# Fitting a minibinder to YbcV

This site on YbcV, an uncharacterized *Escherichia coli* protein, poses a problem of mixed chemistry. Aromatic and aliphatic side chains lie among polar and charged ones, so a binder must cover greasy surface without depriving polar groups of hydrogen-bond partners.

Target sequence: MAQVAIFKEIFDQVRKDLNCELFYSELKRHNVSHYIYYLATDNIHIVLENDNTVLIKGLKKVVNVKFSRNTHLIETSYDRLKSREITFQQYRENLAKAGVFRWITNIHEHKRYYYTFDNSLLFTESIQNTTQIFPR

The 70-residue starting binder: MSEEEKKEARRKKRKKQKKNLKLYAKYILEQSSPDGNPKSIHYIKPKDAIDVLEFILEEYLKLIEEEKAD

Computed backbone of the complex, before any changes:
């Protein structure tokens, strides 16, 4: 059984019905420790509790990440996405302008960490039930 | 905007995208280096790095095809 196919289905299902609670419970059930979303390339790198990894190749166009550390733009865009003022694609573009290359979602901590291209931490999100952000 | 200005804008955008794809490839190579710390949260296993590099190359080739069509 291919683990890639299992995780692709989990991500595809949350994209269809936006059920974030089920999404995180399915990741926990499959022993996911954290996942890394490479926002620039749309690749998803899943890391399991036993340190095995699964890579889901991206489907979206590459976005250009600036050498920037604009945390205000990150915070503003995060709030606007939660309030549905912008789309996920607009959020992805704004984060790239702000300097975000990737984020790491820690399943057990319920936190998401946003990193620059040089691995500097720009923003930390506390994950909440119904407004959770995921690669979509 | 004129058609010539639109073509120039697309050309400049593709040039920047190619540059960024090269930087992303360099990042992947650096984070998968044998000299790196495999316990770092930034470490990328070589088997995953190959797949990401293949994806980056595919994206680069698409830009070359667009350039030829333009």
């Amino acid at each position: 059984m291919a683990q890639v196919a299992i995780f692709k289905e989990i991500f595809d299902q949350v994209r269809k019905d936006l059920n974030c609670e089920l999404f995180y419970s399915e990741l926990k059930r499959h022993n996911v420790s954290h996942y890394i979303y490479y926002l620039a390339t749309d690749n998803i790198h899943i890391v399991l509790e036993n340190d095995n990894t699964v890579l889901i190749k991206g489907l979206k166009k590459v976005v250009n990440v600036k050498f920037s550390r604009n945390t205000h733009l990150i915070e503003t865009s995060y709030d606007r996405l939660k309030s549905r003022e912008i789309t996920f694609q607009q959020y992805r573009e704004n984060l790239a302008k702000a300097g975000v290359f990737r984020w790491i979602t820690n399943i057990h901590e319920h936190k998401r960490y946003y990193y620059t291209f040089d691995n500097s931490l720009l923003f930390t999100e506390s994950i909440q039930n119904t407004t959770q952000i995921f690669p979509r | 905007m004129s058609e010539e200005e639109k073509k120039e804008a697309r050309r400049k955008k593709r040039k920047k995208q190619k540059k960024n794809l090269k930087l992303y490839a360099k990042y992947i190579l650096e984070q998968s280096s044998p000299d790196g710390n495999p316990k770092s949260i930034h470490y990328i296993k070589p088997k995953d790095a190959i797949d990401v590099l293949e994806f980056i190359l595919e994206e680069y080739l698409k830009l070359i095809e667009e350039e030829k069509a333009d």

The binder meets the site with two helices and the loop between them. All structures and outcomes here are computed, and none has been checked by experiment. Each variant is made from, and compared with, the working design, meaning the best so far. Residues belong to the binder unless marked as the target's.

## 1. Y27->F

Can Y27, in helix 1, do without its hydroxyl?

Result: Y27->F brings a predicted loss. The ring still lies against target F101 and F117, but the hydrogen bonds to target R102 and N119 disappear. The position seems to need a polar tip as well as a ring.

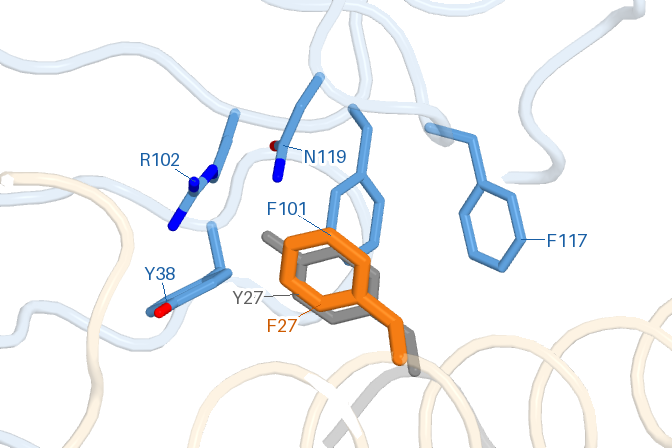
Y27->F, with the old side chain gray, the new one orange, and target F101, R102, F117 and N119 blue. Here and below, any dashes link polar atoms that lie close in one sampled model; the text follows the consensus of the predictions, so the two can differ.

## 2. N20->T

How does a branched alcohol compare with an amide in helix 1?

Result: With N20->T, predicted affinity rises sharply, and this becomes the working design. Asparagine engages only target N64. Threonine keeps a hydrogen bond there, adds one to the backbone of target V65 and rests against that residue. Its compact pairing of hydroxyl and methyl probably suits a loop offering both backbone and greasy surface.

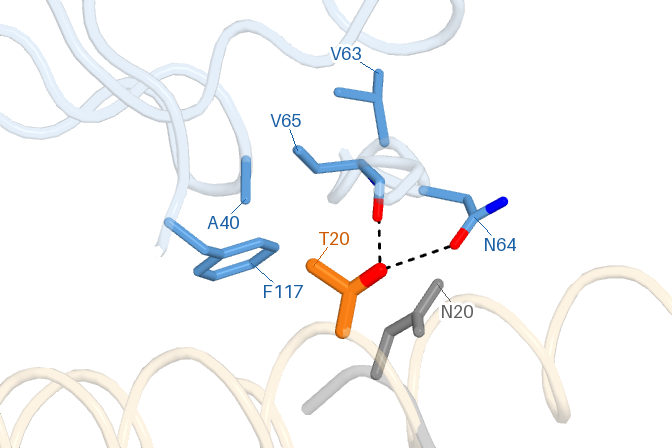
N20->T beside target V63, N64 and V65.

## 3. Y27->L and F55->Q

What happens when each helix gives up an aromatic ring?

Result: The variant with Y27->L and F55->Q is inferior by the score. L27 touches target Y38, F101 and R102 but cannot make tyrosine's hydrogen bonds. In helix 2, Q55 leaves target T41 and hydrogen-bonds to target N43. The loss agrees with variant 1, although either change could contribute.

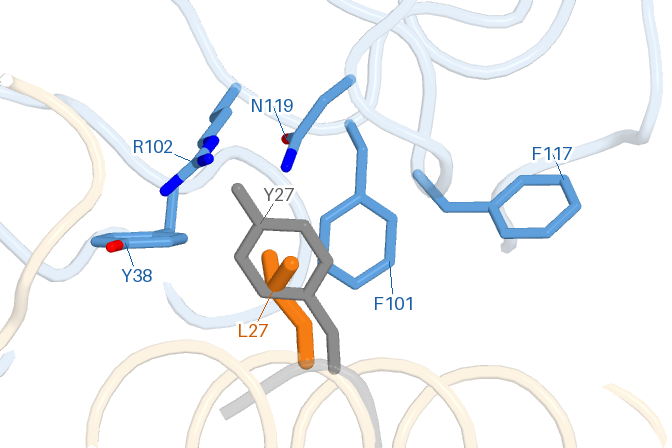
Y27->L among target Y38, F101, R102 and N119.

## 4. K13->E

Does reversing a charge early in helix 1 matter?

Result: K13->E leaves predicted affinity about the same and is not kept. Lysine has no lasting partner, whereas glutamate hydrogen-bonds to target N64. T20 meanwhile loses its bond to that residue, so one interaction may simply replace another.

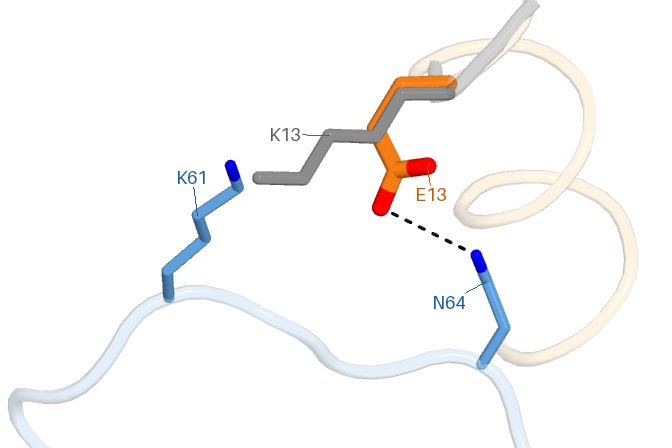
K13->E near target K61 and N64.

## 5. I41->W and H42->Q

How does the binder's loop respond to an indole and an amide?

Result: I41->W with H42->Q produces a large predicted loss. Isoleucine only grazes the target, while tryptophan spreads over target H34, I104, N106 and Y113. Glutamine retains the bond to target N119 but lacks histidine's bond to target R102 and its contact with target Y115. Either change could be responsible, and covering more surface evidently guarantees nothing.

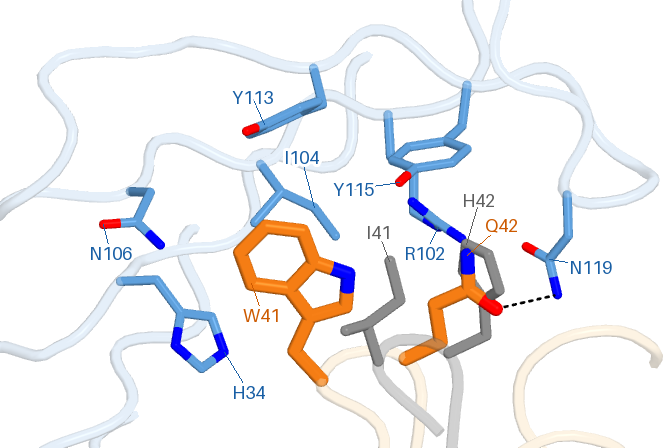
I41->W and H42->Q with target H34, R102, I104, Y115 and N119.

## 6. D48->E

What does an extra methylene do to this helix 2 carboxylate?

Result: Predicted affinity falls steeply with D48->E. Aspartate sits against target H45 and T53, hydrogen-bonding to the latter. Glutamate bonds to target Y38 instead, the binder shifts, and distant Q17 loses its hold on target V62. The longer side chain apparently does not fit the original arrangement.

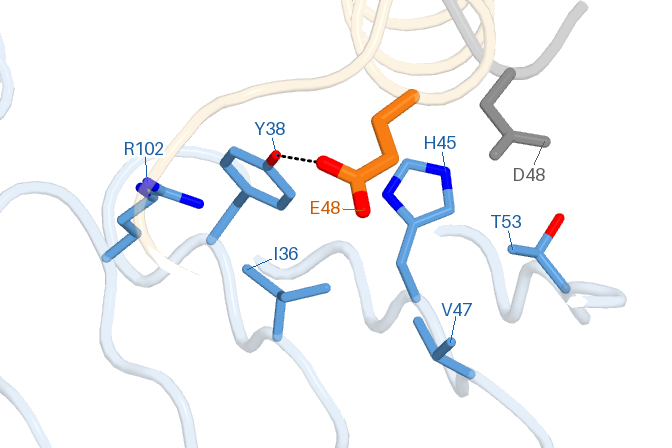
D48->E among target Y38, H45 and T53.

## 7. D48->Q

Would a neutral amide suit the same position?

Result: The D48->Q variant is expected to be a weaker binder. Glutamine preserves the hydrogen bond to target T53 but loses contact with target H45. Both replacements are longer than aspartate and both fall short, suggesting that length matters here.

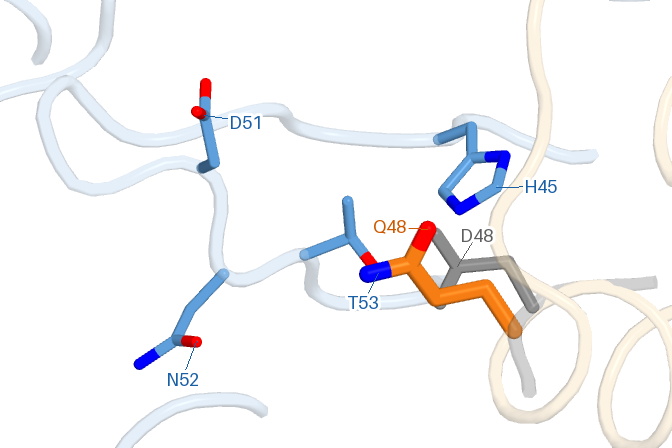
D48->Q beside target H45 and T53.

## 8. G36->A and E59->D

What follows from adding a methyl in the loop and shortening an acid in helix 2?

Result: G36->A with E59->D gives a predicted gain, and both enter the working design. D59 keeps glutamate's contact with target V62 and adds a salt bridge to target K57. Position 36 has no persistent target contact before or after, though alanine may stiffen the loop. Neither change can be credited alone.

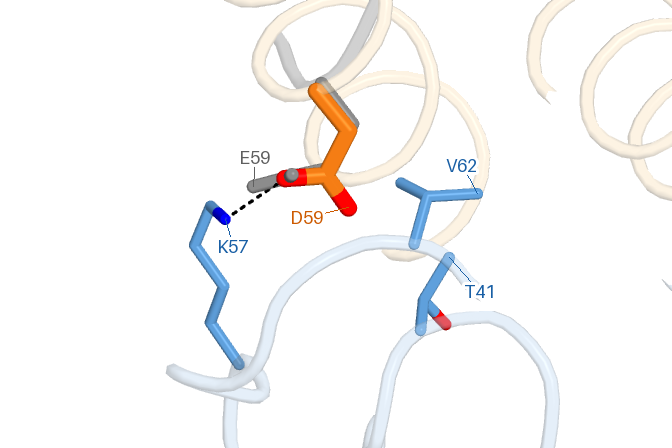
E59->D with target T41, K57 and V62.

## 9. V52->L

How does a longer aliphatic side chain fare in the middle of helix 2?

Result: Predicted affinity increases slightly with V52->L, which is carried forward. Valine scarcely reaches target L55, whereas leucine settles against target Y38 and L55. Its extra reach probably fills some hydrophobic space, although hydrogen bonds at T20 and Y24 also rearrange.

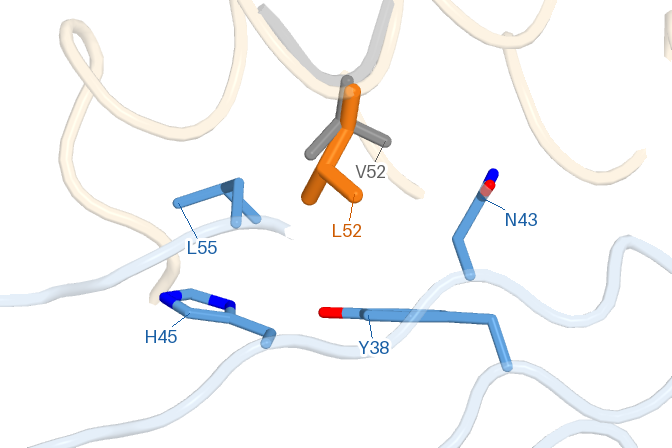
V52->L facing target Y38 and L55.

## 10. D51->F and L52->F

What if neighboring positions in helix 2 both turn aromatic?

Result: Together, D51->F and L52->F decrease predicted affinity. F52 adds target N43 and H45 to leucine's partners, while F51 only brushes target L55, which aspartate rested on. D48 no longer lies against target H45 and T53. The rings may disturb its seating, but their effects are not separated here.

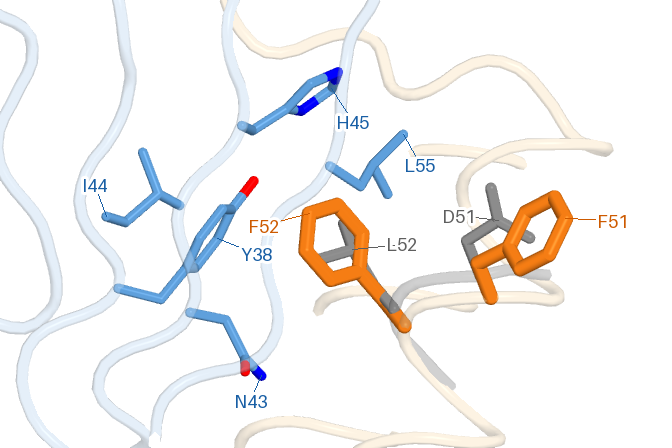
D51->F and L52->F near target Y38, N43, H45 and L55.

## 11. L23->V

Does side-chain size matter at position 23 in helix 1?

Result: L23->V is about level by the score, so leucine stays. Valine loses target F117 but still meets target F67 and F101. That remaining aromatic surface seems sufficient for a small hydrophobic residue.

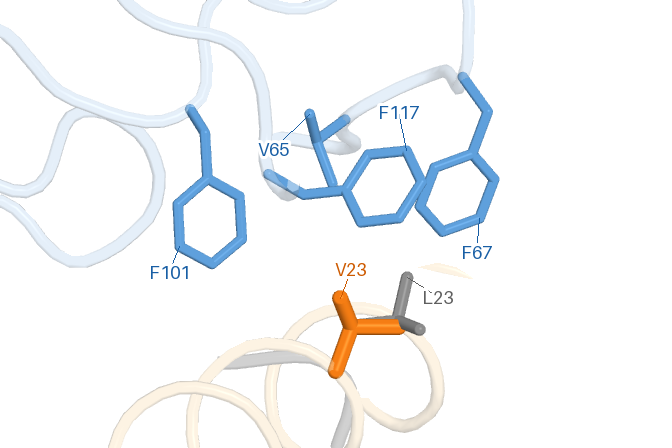
L23->V among target F67, F101 and F117.

## 12. K16->E

What is the effect of exchanging this helix 1 lysine for an acid?

Result: Predicted affinity hardly moves with K16->E, and the change is not adopted. Lysine leans on target N64, which glutamate only skims. Neither forms a salt bridge with the target, which may explain the indifference to charge.

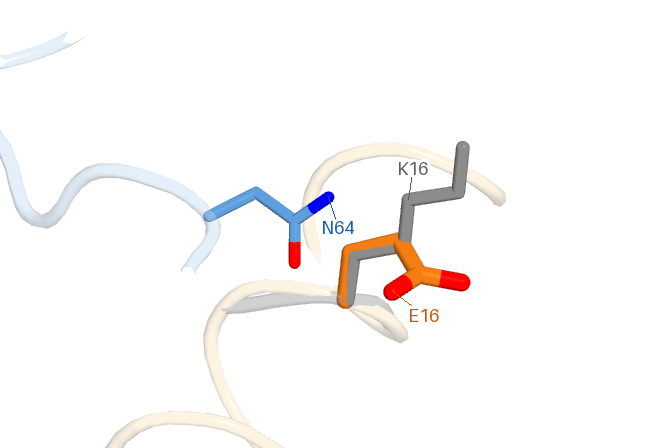
K16->E beside target N64.

## 13. T20->H

How does an imidazole compare with threonine against the target's loop?

Result: T20->H is probably a predicted loss. Histidine engages target N64, as the starting asparagine did, but gives up contact with target V62 and V65, including the backbone hydrogen bond. Although uncertain, the outcome supports the idea that threonine's advantage lies in its fit to target V65.

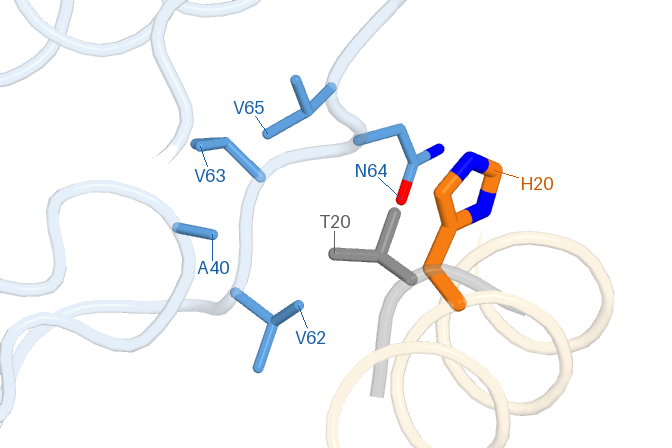
T20->H with target V62, N64 and V65.

## 14. E30->K

Does a positive charge late in helix 1 make a difference?

Result: E30->K brings no clear predicted gain or loss, and glutamate remains. E30 has only a glancing contact with target F117, and lysine finds no regular partner. The position appears to lie at the rim of the interface.

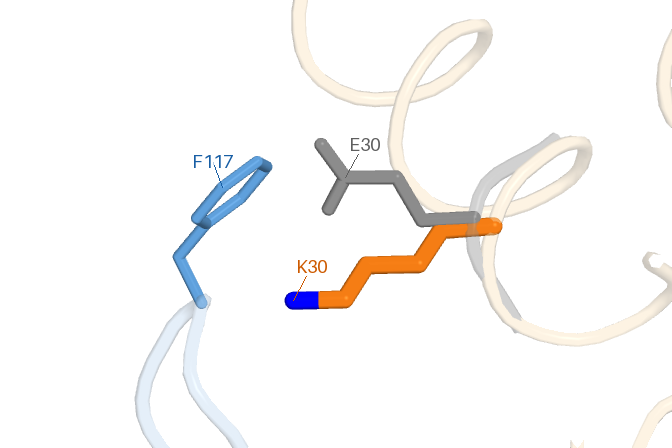
E30->K near target F117.

## 15. D59->Q

How much does the charge at position 59 in helix 2 count?

Result: The D59->Q variant is expected to bind about as well, and aspartate is retained. Glutamine stays against target V62 but loses the salt bridge to target K57. That bridge looks dispensable, or is offset by new hydrogen bonds from T20 and Y24, so it cannot be assumed to explain variant 8.

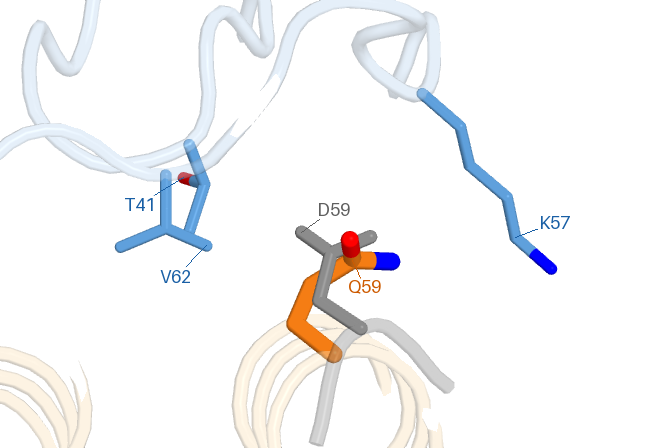
D59->Q with target T41, K57 and V62.

## 16. F55->E

What happens when an acid replaces the helix 2 ring next to target K57?

Result: Predicted affinity falls with F55->E. Phenylalanine covers target N43, L55, I56 and K57. Glutamate forms a salt bridge with target K57 but abandons target L55 and I56. The ion pair probably cannot repay the lost hydrophobic contact and the cost of stripping water from a carboxylate.

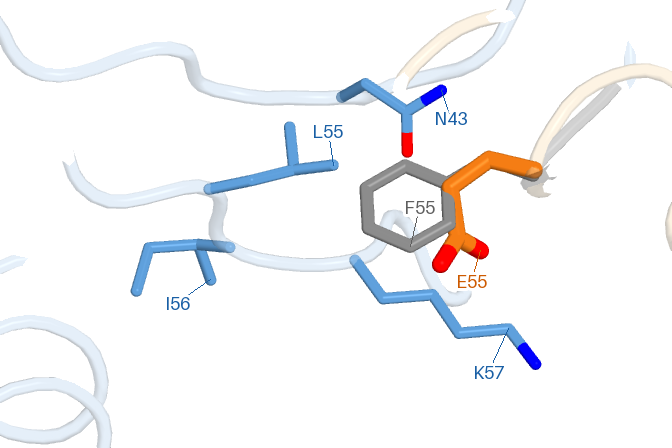
F55->E among target N43, L55, I56 and K57.

## 17. E30->I

Would a hydrophobic residue at position 30 engage target F117?

Result: E30->I is essentially tied by the score and is not kept. Glutamate's faint contact with that ring disappears, and isoleucine establishes nothing lasting. Acidic, basic and greasy residues thus fare alike at this edge of helix 1.

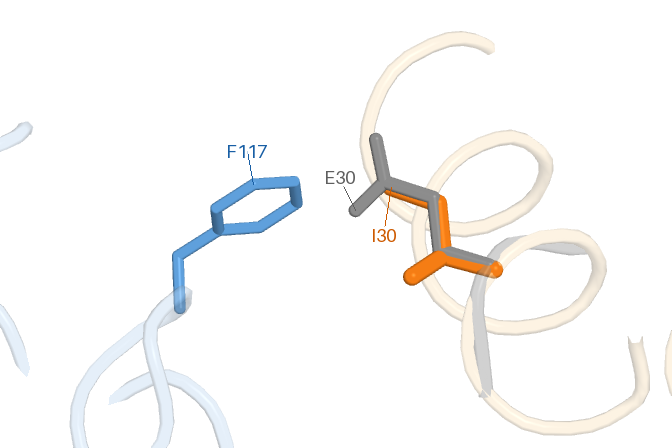
E30->I near target F117.

## 18. D51->F and F55->Q

What if the ring in helix 2 moves back one turn?

Result: D51->F with F55->Q leaves predicted affinity roughly unchanged, so the working design stands. Q55 gives up target L55 and I56 but hydrogen-bonds to target N43 and the backbone of target G58. Where aspartate met only target L55, F51 covers target L55, I56 and K57. The new ring plausibly takes over the old one's role, which it does not do in variant 10, where F55 is still present.

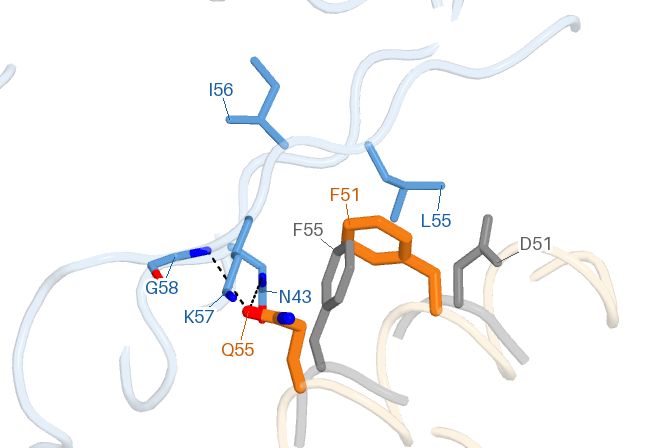
D51->F and F55->Q with target N43, L55, I56, K57 and G58.

## What this target wants

The best design overall is variant 9, carrying N20->T, G36->A, V52->L and E59->D. It is expected to be a far stronger binder than the start, and its interface is predicted with confidence.

Final sequence: MSEEEKKEARRKKRKKQKKTLKLYAKYILEQSSPDANPKSIHYIKPKDAIDLLEFILEDYLKLIEEEKAD

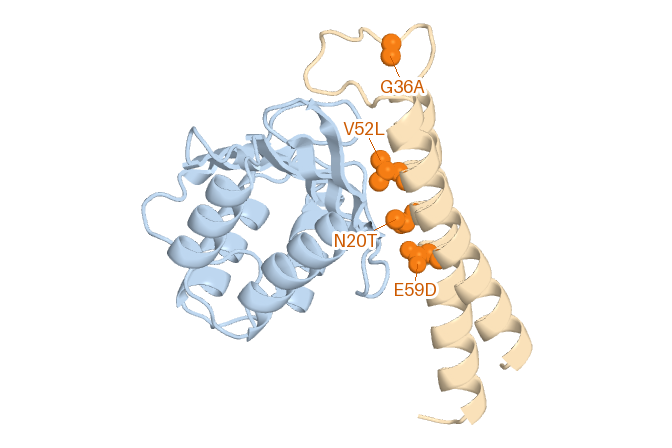
The final complex, with the target pale blue, the binder pale orange and side chains that differ from the start as orange spheres.

In helix 1, the predictions favor side chains that combine packing with hydrogen bonding: threonine at 20 against target V65, and tyrosine at 27 bonded to target R102 and N119. Either leucine or valine at 23 serves target F67 and F101. Y24, never varied, lies against target Y38, A40, T41 and F101.

In the loop, they favor keeping I41 and H42, with histidine engaging target R102, Y115 and N119. In helix 2, they favor a short aspartate at 48 for target H45 and T53, leucine by a small margin at 52, and a ring over target L55 and I56, supplied here by F55.

Positions 13, 16, 30 and 59 tolerate the charge changes tried. The predictions argue against lengthening residue 48, removing the hydroxyl at 27, putting an acid at 55 and, less certainly, placing histidine at 20. They also disfavor the bulkier pairings of W41 with Q42 and F51 with F52.